The starting design was a 68-residue minibinder, modelled with its first strand lying alongside a strand of its target, a UspA domain-containing protein from Pseudomonadota. All structures and binding effects described here were computed, not measured.

Target sequence: MRKNYLVIIDESDELKNAIYFAAKRSAVNNADLIMLYVVRPAVNTEWASVGNLIEQEETSEGKKISRLWSAVVEEKFKIKPKIIIKMGDKVDEIIKFLKEDKTIRSLVLASSIENDNPGPIIKSLSKKMNDLPVPLVIIPGLISEKELDNLI

Starting design: NSKAYEVVLGPDKDRPGYVHAEITLHAEIKKGGNTISNRETLTGIISFDDAAKIVVLLDPIKKEFLAQ

Here is the predicted structure of the unmutated complex.
């Protein structure tokens, strides 16, 4: 029942490693890869029309980034990821999505490329482990593709 | 020379405030023109605070693993 992998799309340098690991695991296991992008709501603006434009631009950028990664994954691993766009607080939306989609077996994250820093998503989710229905899989943000293959 | 890890964190149903951790380490060391490959999986139960700092905690574990 649970077999699919989730990755979180952002603009971090470590994202490539999380996507490649999860995509290869998905291909080997005949599972789907799900790409989630969370758009941050516009807050503290006095003008609703400005907030709407900011959210529309961020949504458009999120779709663009997600489609670019989806194309890379499709070319390299011959699978077509599912792209999901949500709006809200990133950590809250990740937990909510994991509870809603019962097909997900694990969330794959890469550690931050900065020394001594796992990254804000890993740090926040680790403190909320009791709320997670599935395990977190954490791999290094700074390793080569060959080294990733050795893990898989 | 190459150092890779996979950390799998899940909640421990019997110990609230703790996580079950599964840590897989892989290392390749080139020695005399040969490549030596070691892979080990370690399991344990760690606090939420330690799970949030897992990258920092891996360095001592890697040193002990490689010293064998």
């Amino acid at each position: 029942m649970r077999k699919n992998y989730l990755v979180i799309i952002d603009e971090s340098d470590e994202l490539k490693n999380a996507i490649y690991f999860a995509a290869k695991r998905s291909a080997v296991n005949n599972a789907d890869l799900i790409m989630l992008y969370v758009v941050r709501p516009a807050v503290n603006t006095e003008w609703a029309s400005v907030g709407n434009l900011i959210e529309q631009e961020e949504t458009s950028e999120g779709k663009k980034i997600s489609r670019l990664w989806s194309a890379v994954v499709e070319e390299k691993f011959k699978i077509k990821p599912k792209i999901i766009i949500k709006m809200g607080d990133k950590v809250d939306e990740i937990i909510k999505f994991l509870k809603e989609d019962k097909t997900i077996r694990s969330l794959v994250l890469a550690s931050s490329i900065e020394n001594d820093n796992p990254g804000p998503i890993i740090k926040s989710l680790s403190k909320k482990m009791n709320d997670l229905p599935v395990p977190l899989v954490i791999i290094p943000g700074l390793i080569s593709e060959k080294e990733l293959d050795n893990l898989i | 020379n190459s150092k890779a890890y996979e950390v799998v964190l899940g909640p421990d149903k019997d110990r609230p405030g703790y996580v079950h951790a599964e840590i897989t380490l892989h290392a390749e060391i080139k020695k005399g023109g040969n490549t030596i490959s070691n892979r080990e999986t370690l399991t344990g139960i760690i606090s939420f605070d330690d799970a949030a700092k897992i990258v920092v905690l891996l360095d001592p574990i890697k040193k002990e693993f490689l010293a064998q």

The backbones of binder Val7 and Leu9 hydrogen-bonded to those of target Ile138 and Leu136. Along the same binder strand, Tyr5 lay against target Ile139 and Pro140, and Glu6 formed a salt bridge with target Arg25. The binder's second and third strands reached target Asn150, while its helix ran from target Met129 toward target Asp116. Below, residues belong to the binder unless marked as the target's, and each step is compared with the working design, the best one up to that point.

## Step 1: Arg15 and Arg39

Changing Arg15 to Lys and Arg39 to Glu was a large loss for predicted binding. Arg15, in a loop, had made no lasting contact, whereas Arg39, on the third strand, had hydrogen-bonded to the backbone of target Asn150. Glutamate cannot donate such a bond, making it the likelier culprit, though the variant could not be placed reliably on the target.

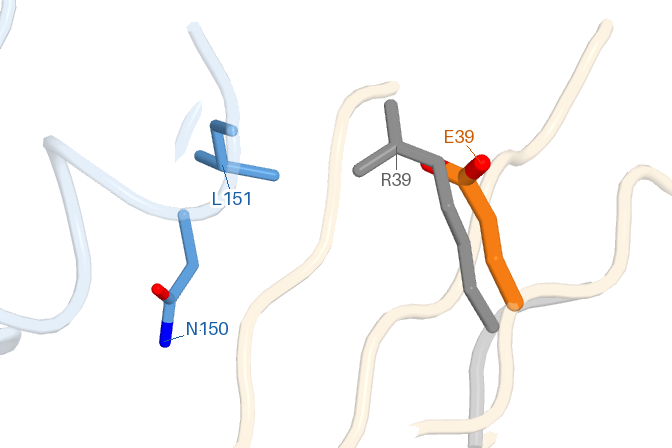
Arg39 to Glu beside target Asn150 and Leu151, with the old side chain in gray, the new one in orange and target residues in blue. In every panel, a dashed line is a polar contact in that particular model; the discussion ignores those that don't recur across predictions.

## Step 2: Ala51

Ala51 to His raised a flag for a possible large loss of affinity in the predictions. This helix alanine had only grazed target Ser126, and with histidine no convincing bound arrangement emerged. There may have been too little room for a ring, and alanine stayed.

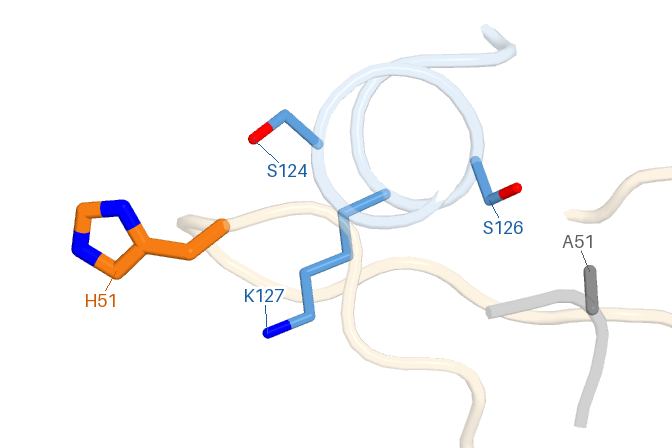
Ala51 to His, laid onto the earlier design's pose, near target Ser124, Ser126 and Lys127.

## Step 3: Glu6

The Glu6 to Gln substitution was about neutral for predicted affinity. Glutamate had paired with target Arg25 and rested against target Phe21, Val137, Ile139 and Leu151. Glutamine kept the contact with target Val137 and replaced the salt bridge with a hydrogen bond, suggesting that an uncharged polar partner could serve. It was not carried forward.

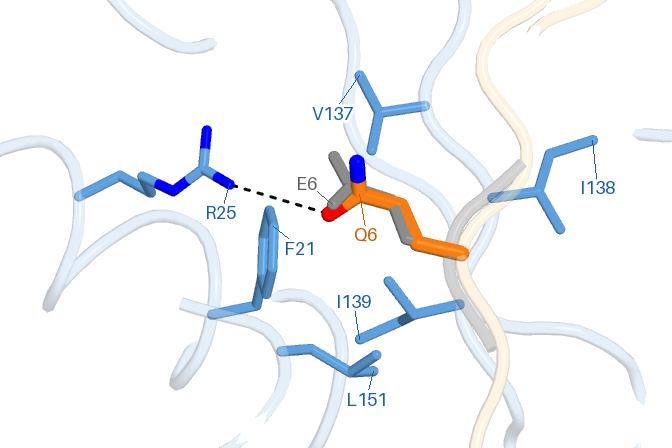
Glu6 to Gln among target Phe21, Arg25, Val137 and Ile139.

## Step 4: Leu9 and Val56

With Leu9 changed to Lys and Val56 to Ala, computed affinity declined sharply. Leu9 had nestled against target Met129 and Ile138, and Val56, on the helix, had touched target Asp116. The variant had no dependable pose. A charge among those greasy side chains was plausibly costly, although the two substitutions were not separated.

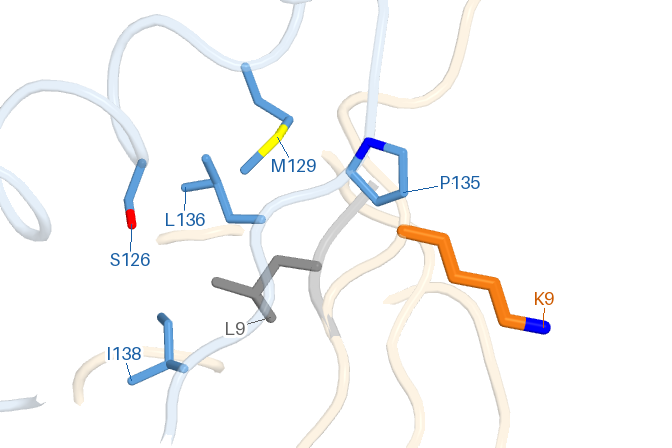
Leu9 to Lys, superimposed on the earlier design's pose, near target Met129, Leu136 and Ile138.

## Step 5: Val56

Val56 to Leu was essentially binding-neutral in the model. The longer side chain still met target Asp116 and also reached target Asn117 and Pro118. Covering more of this loop brought no clear benefit, so valine remained.

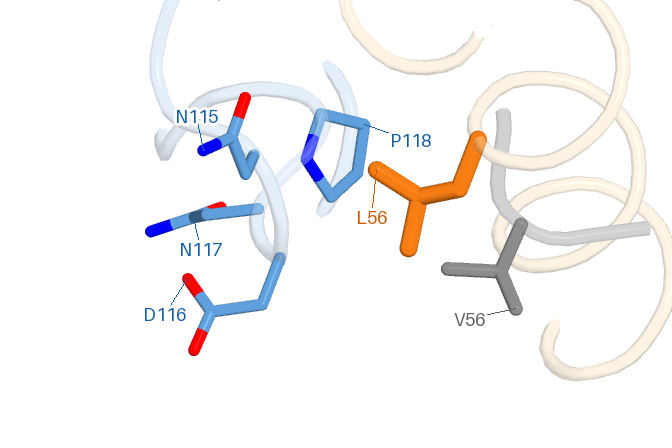
Val56 to Leu beside the target loop from Asn115 to Pro118.

## Step 6: Ala4 and Phe48

Ala4 to Lys with Phe48 to Gln was flagged for a steep drop in predicted affinity. Ala4, on the first strand, had sat against target Leu151, and Phe48, on the helix, against target Lys127, Met129 and Asn130. Making both nonpolar side chains polar may have removed useful hydrophobic contact, but there was no trustworthy complex to show which mattered more.

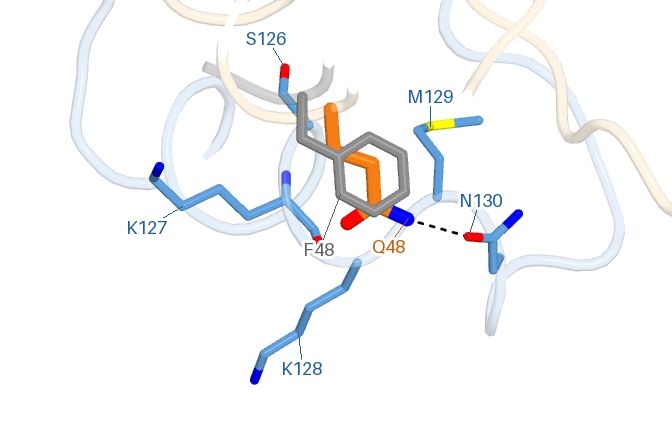
Phe48 to Gln facing the target stretch from Ser126 to Asn130.

## Step 7: His26 and Ile54

Changing His26 to Met and Ile54 to Gly greatly reduced modelled affinity. His26, on the second strand, had leaned on target Asn150, while Ile54 had only brushed target Ile138. Glycine tends to destabilize helices, so the binder's own fold may have suffered. The variant's placement was too uncertain to assign blame.

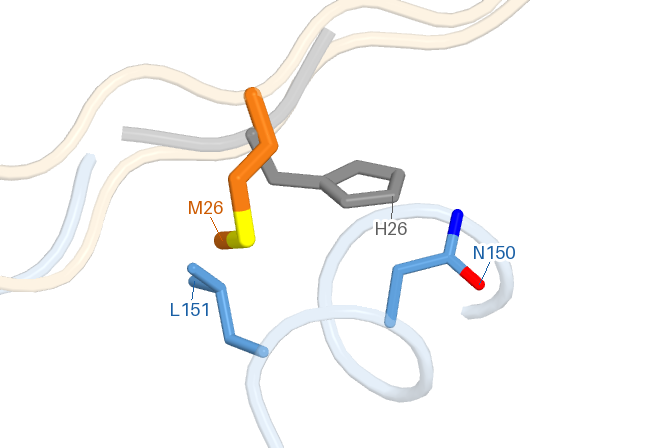
His26 to Met, laid onto the earlier design's pose, beside target Asn150 and Leu151.

## Step 8: Phe48 and Leu66

For the variant with Phe48 to Ile and Leu66 to Glu, predicted affinity improved. Isoleucine kept the contact with target Lys127 but gave up target Met129 and Asn130, and helix position 66 had no consistent partner before or after. Elsewhere, Val8 gained contact with target Val137 and Val55 with target Ile138, hinting at a better seat on the target strand. Neither substitution could be credited alone, and both entered the working design.

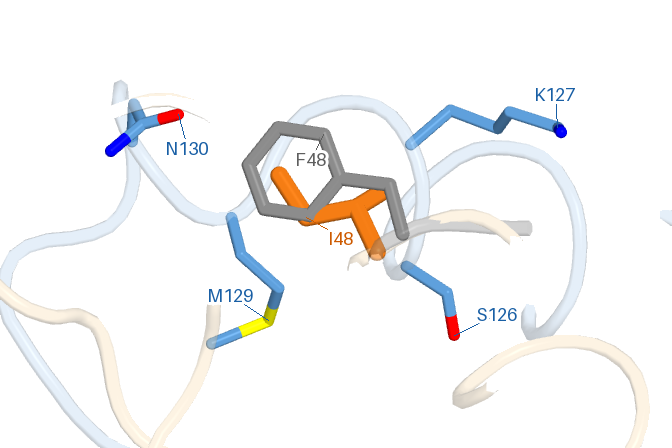
Phe48 to Ile near target Ser126, Lys127, Met129 and Asn130.

## Step 9: Glu6 and Gly17

Glu6 to Ile with Gly17 to Ser was a loss for computed binding. Position 6 surrendered its salt bridge to target Arg25 and instead paired backbones with target Ile138, while loop position 17 lost a backbone hydrogen bond to target Asn130. The whole binder shifted, bringing Tyr5 against target Phe21. The polar link at position 6 may have helped keep the strands aligned.

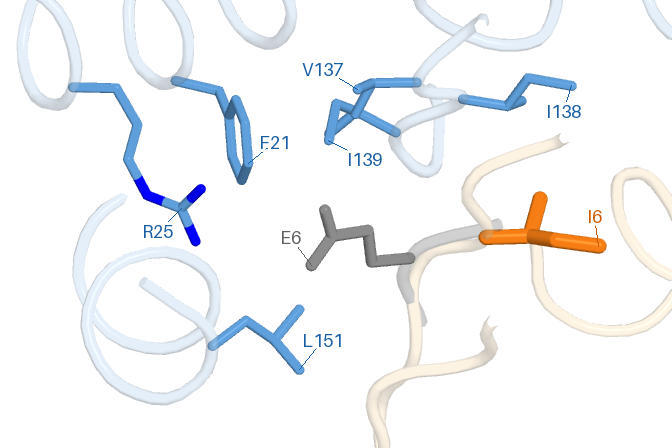
Glu6 to Ile with target Phe21, Arg25, Val137 and Ile138.

## Step 10: Ala4 and Gly10

The predictions flagged Ala4 to Leu with Gly10 to Ile as a possible affinity loss. Leu4 kept alanine's contacts with target Glu147 and Leu151 and added target Ile143. Farther along the strand, Ile10 settled against target Pro135, which glycine had scarcely reached. Glu6 lost touch with target Leu151, but the contacts offered no clear explanation, and the pair was dropped.

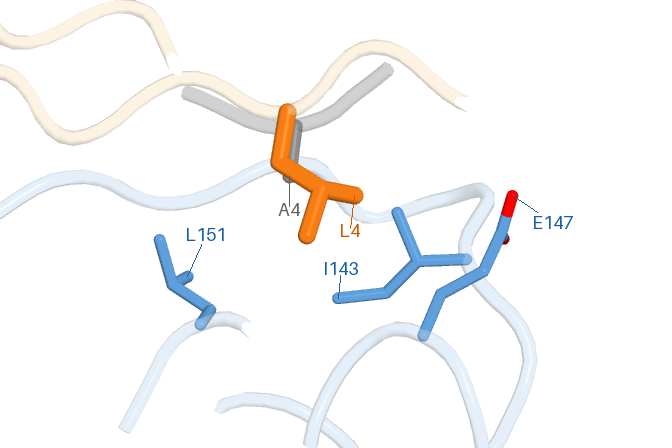
Ala4 to Leu beside target Ile143, Glu147 and Leu151.

## Step 11: Pro11 and Arg39

Changing Pro11 to Ala and Arg39 to Glu severely reduced predicted affinity. Pro11, on the first strand, had rested on target Met129, and Arg39 had engaged target Asn150 and Leu151. As in step 1, no well-defined complex formed in the model. The repeat cast suspicion on Glu39, though it was never tried alone.

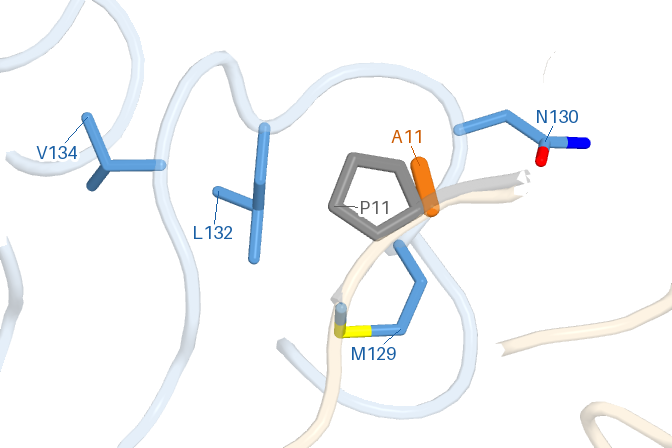
Pro11 to Ala near target Met129, Asn130, Leu132 and Val134.

## Step 12: Lys3

For the Lys3 to Phe variant, computed affinity improved greatly. Lysine, early in the first strand, had only skimmed target Ile143 and Glu147, whereas Phe3 made a backbone hydrogen bond to the latter. On the second strand, Glu28 gained a salt bridge with target Lys146 and a hydrogen bond to target Asn150. The ring had no evident target partner, so it may have worked indirectly, by steadying the strand. Phe3 joined the working design.

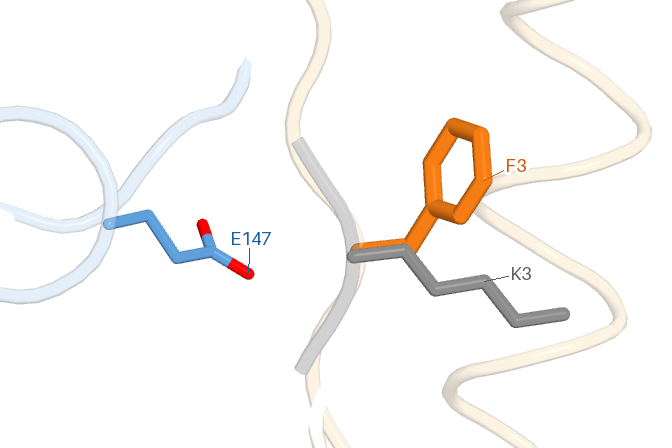
Lys3 to Phe next to target Glu147.

## Step 13: Pro60

Pro60 to Lys was a gain for predicted binding. Neither residue held a steady contact with the target in this comparison. Position 60 lay in the helix, however, where proline lacks the backbone NH needed for regular hydrogen bonding. Lysine probably allowed a sounder helix, and it was carried forward.

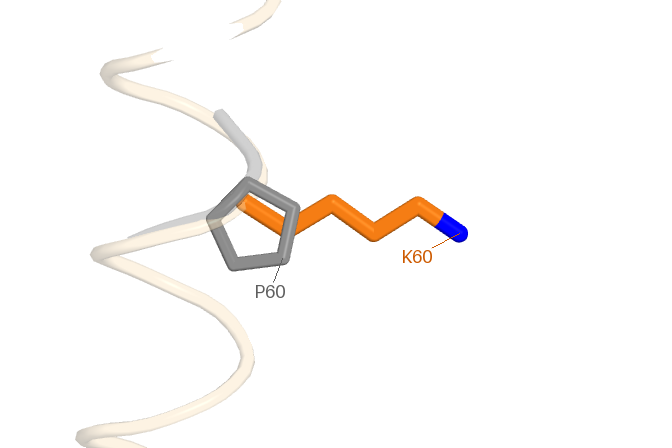
Pro60 to Lys, with no target residue close enough to be drawn.

## Step 14: Glu6

Glu6 to Leu drew a flag for a large expected loss of affinity. Glutamate had bridged to target Arg25 while lying against target Phe21, Val137 and Leu151, and leucine left the binder without a credible pose. Since glutamine had been tolerated, the site appeared to need a polar tip for the target arginine, despite its hydrophobic surroundings.

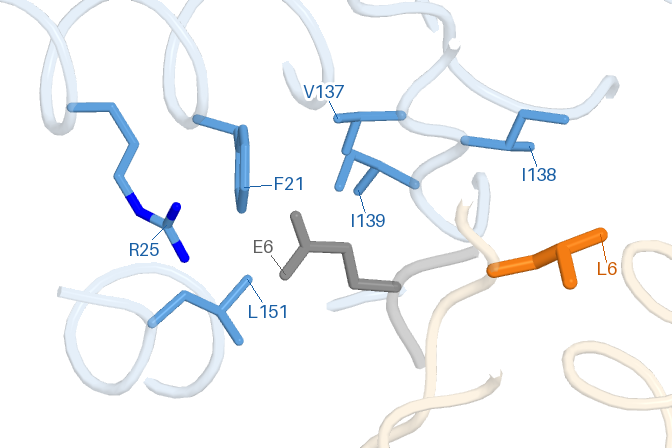
Glu6 to Leu among target Phe21, Arg25, Val137 and Leu151.

## Step 15: Gly10

The Gly10 to Arg substitution was roughly neutral for modelled affinity. Glycine had been in marginal contact with target Met129 and Pro135, and arginine lay more fully against that proline. Elsewhere, Lys60 gained a salt bridge with target Asp116, while Val55 lost target Pro118. The working design kept glycine.

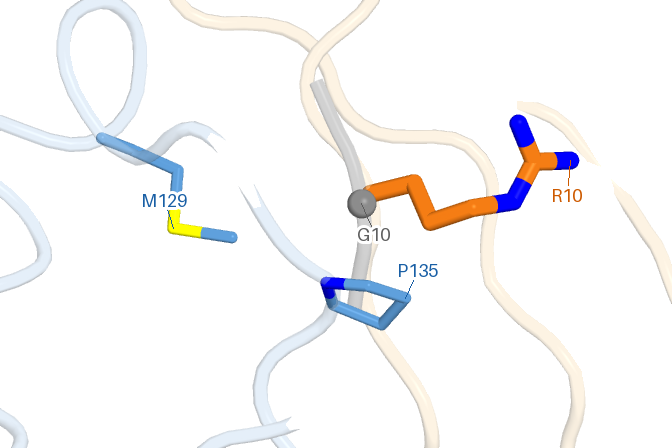
Gly10 to Arg beside target Met129 and Pro135.

## Step 16: Tyr5

For the Tyr5 to Phe variant, predicted affinity held steady. The hydrogen bond to target Ser111 and the contact with target Ile138 disappeared, but the ring stayed against target Ile139 and Pro140. The hydroxyl therefore seemed dispensable, though with nothing gained, tyrosine stayed.

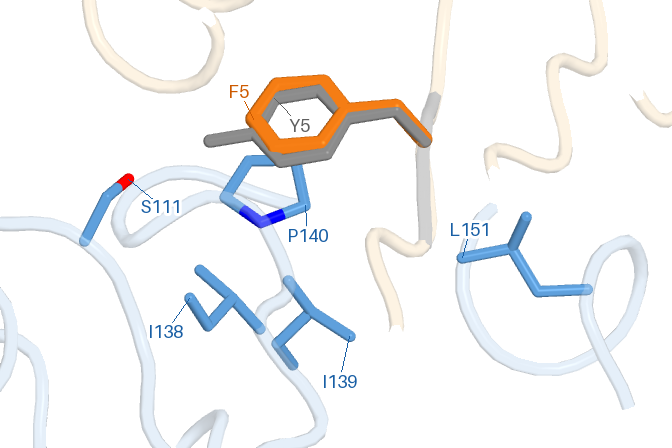
Tyr5 to Phe near target Ser111, Ile138, Ile139 and Pro140.

## Step 17: Arg39

Arg39 to Lys was computed to be about binding-neutral. Lysine lost arginine's packing against target Leu151 but preserved the hydrogen bonding to the backbone of target Asn150 and Leu151. Either positively charged donor apparently suited this spot, consistent with the poor showing of both glutamate variants. Arginine was retained.

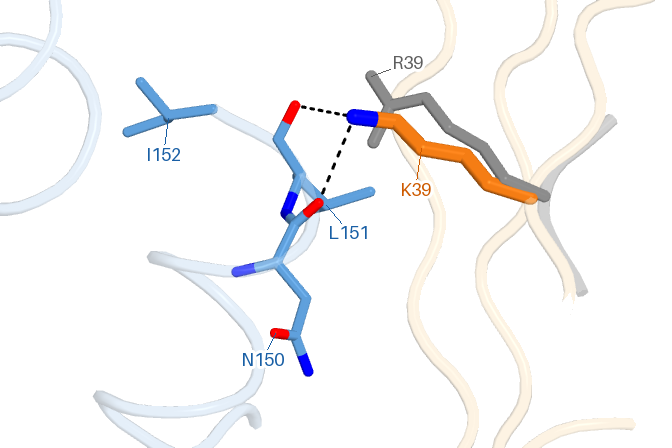
Arg39 to Lys beside target Asn150, Leu151 and Ile152.

## Step 18: Ile48 and Glu66

Ile48 to Tyr with Glu66 to Gln was flagged as a predicted affinity gain. Where isoleucine had met only target Lys127, tyrosine lay among target Ile122, Leu125, Ser126, Met129 and Leu136, and hydrogen-bonded to the backbone of target Ile122. Neighbouring Asp49 gained a hydrogen bond to target Ser126. Meanwhile, Gln66 removed a negative charge that had sat close to target Glu147. Fuller packing and reduced repulsion could both have helped, and both substitutions were kept.

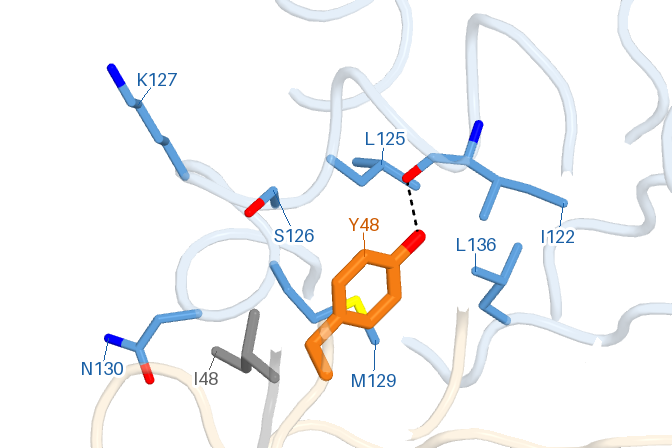
Ile48 to Tyr among target Ile122, Leu125, Ser126, Met129 and Leu136.

## Step 19: Val55

The Val55 to Met substitution sharply reduced predicted affinity. Methionine kept this helix position's contact with target Ile138 and added target Pro118, but Tyr48 lost its hydrogen bond to target Ile122. Tyr5 and Leu9 also lost packing against target Ile138 and Leu136, respectively. Despite some new contacts elsewhere, the longer side chain may have wedged the helix out of position. Valine stayed.

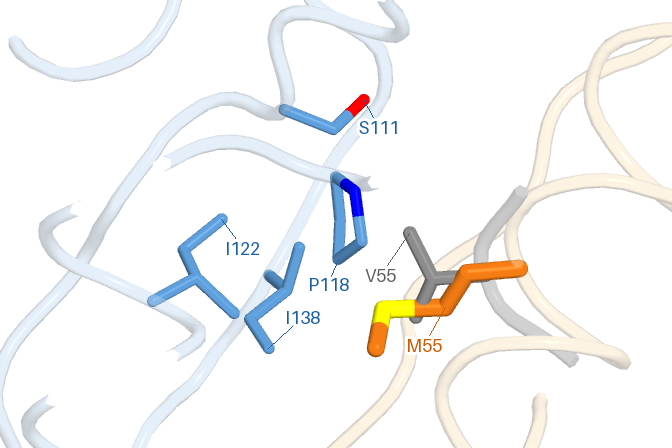
Val55 to Met near target Ser111, Pro118, Ile122 and Ile138.

## What this target wants

The best design came from step 18 and differed from the start by Lys3 to Phe, Phe48 to Tyr, Pro60 to Lys and Leu66 to Gln. Its predicted binding was far better than the starting design's, and its interface was modelled with confidence.

Final design: NSFAYEVVLGPDKDRPGYVHAEITLHAEIKKGGNTISNRETLTGIISYDDAAKIVVLLDKIKKEFQAQ

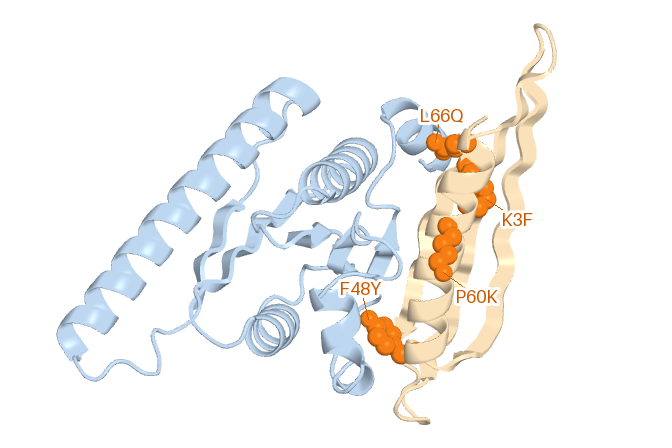
The final complex, with the target in pale blue, the binder in pale orange and the side chains that differ from the start as orange spheres.

The predictions favored a binder strand paired through positions 7 and 9 with target Ile138 and Leu136. Along it, they favored phenylalanine over lysine at 3, accepted either tyrosine or phenylalanine at 5, and called for glutamate or glutamine at 6 to meet target Arg25. A small residue at 4 and a hydrophobic one at 9 looked safest, though that evidence came from paired substitutions. On the third strand, arginine or lysine at 39 suited the backbone of target Asn150 and Leu151.

On the helix, the favored combination put tyrosine at 48, in the hydrophobic patch around target Leu125 and Met129, with uncharged glutamine at 66 near target Glu147. Compact residues did better at 51 and 55, as did lysine at 60, which paired with target Asp116 in the final model.

The predictions argued against a purely hydrophobic side chain at 6, extra bulk at 51 or 55 and proline at 60, and less directly against a charge at 9, an acid at 39 and glycine at 54. Simply reaching more of the target, as larger side chains did at 10 and 56, was not enough to improve predicted binding.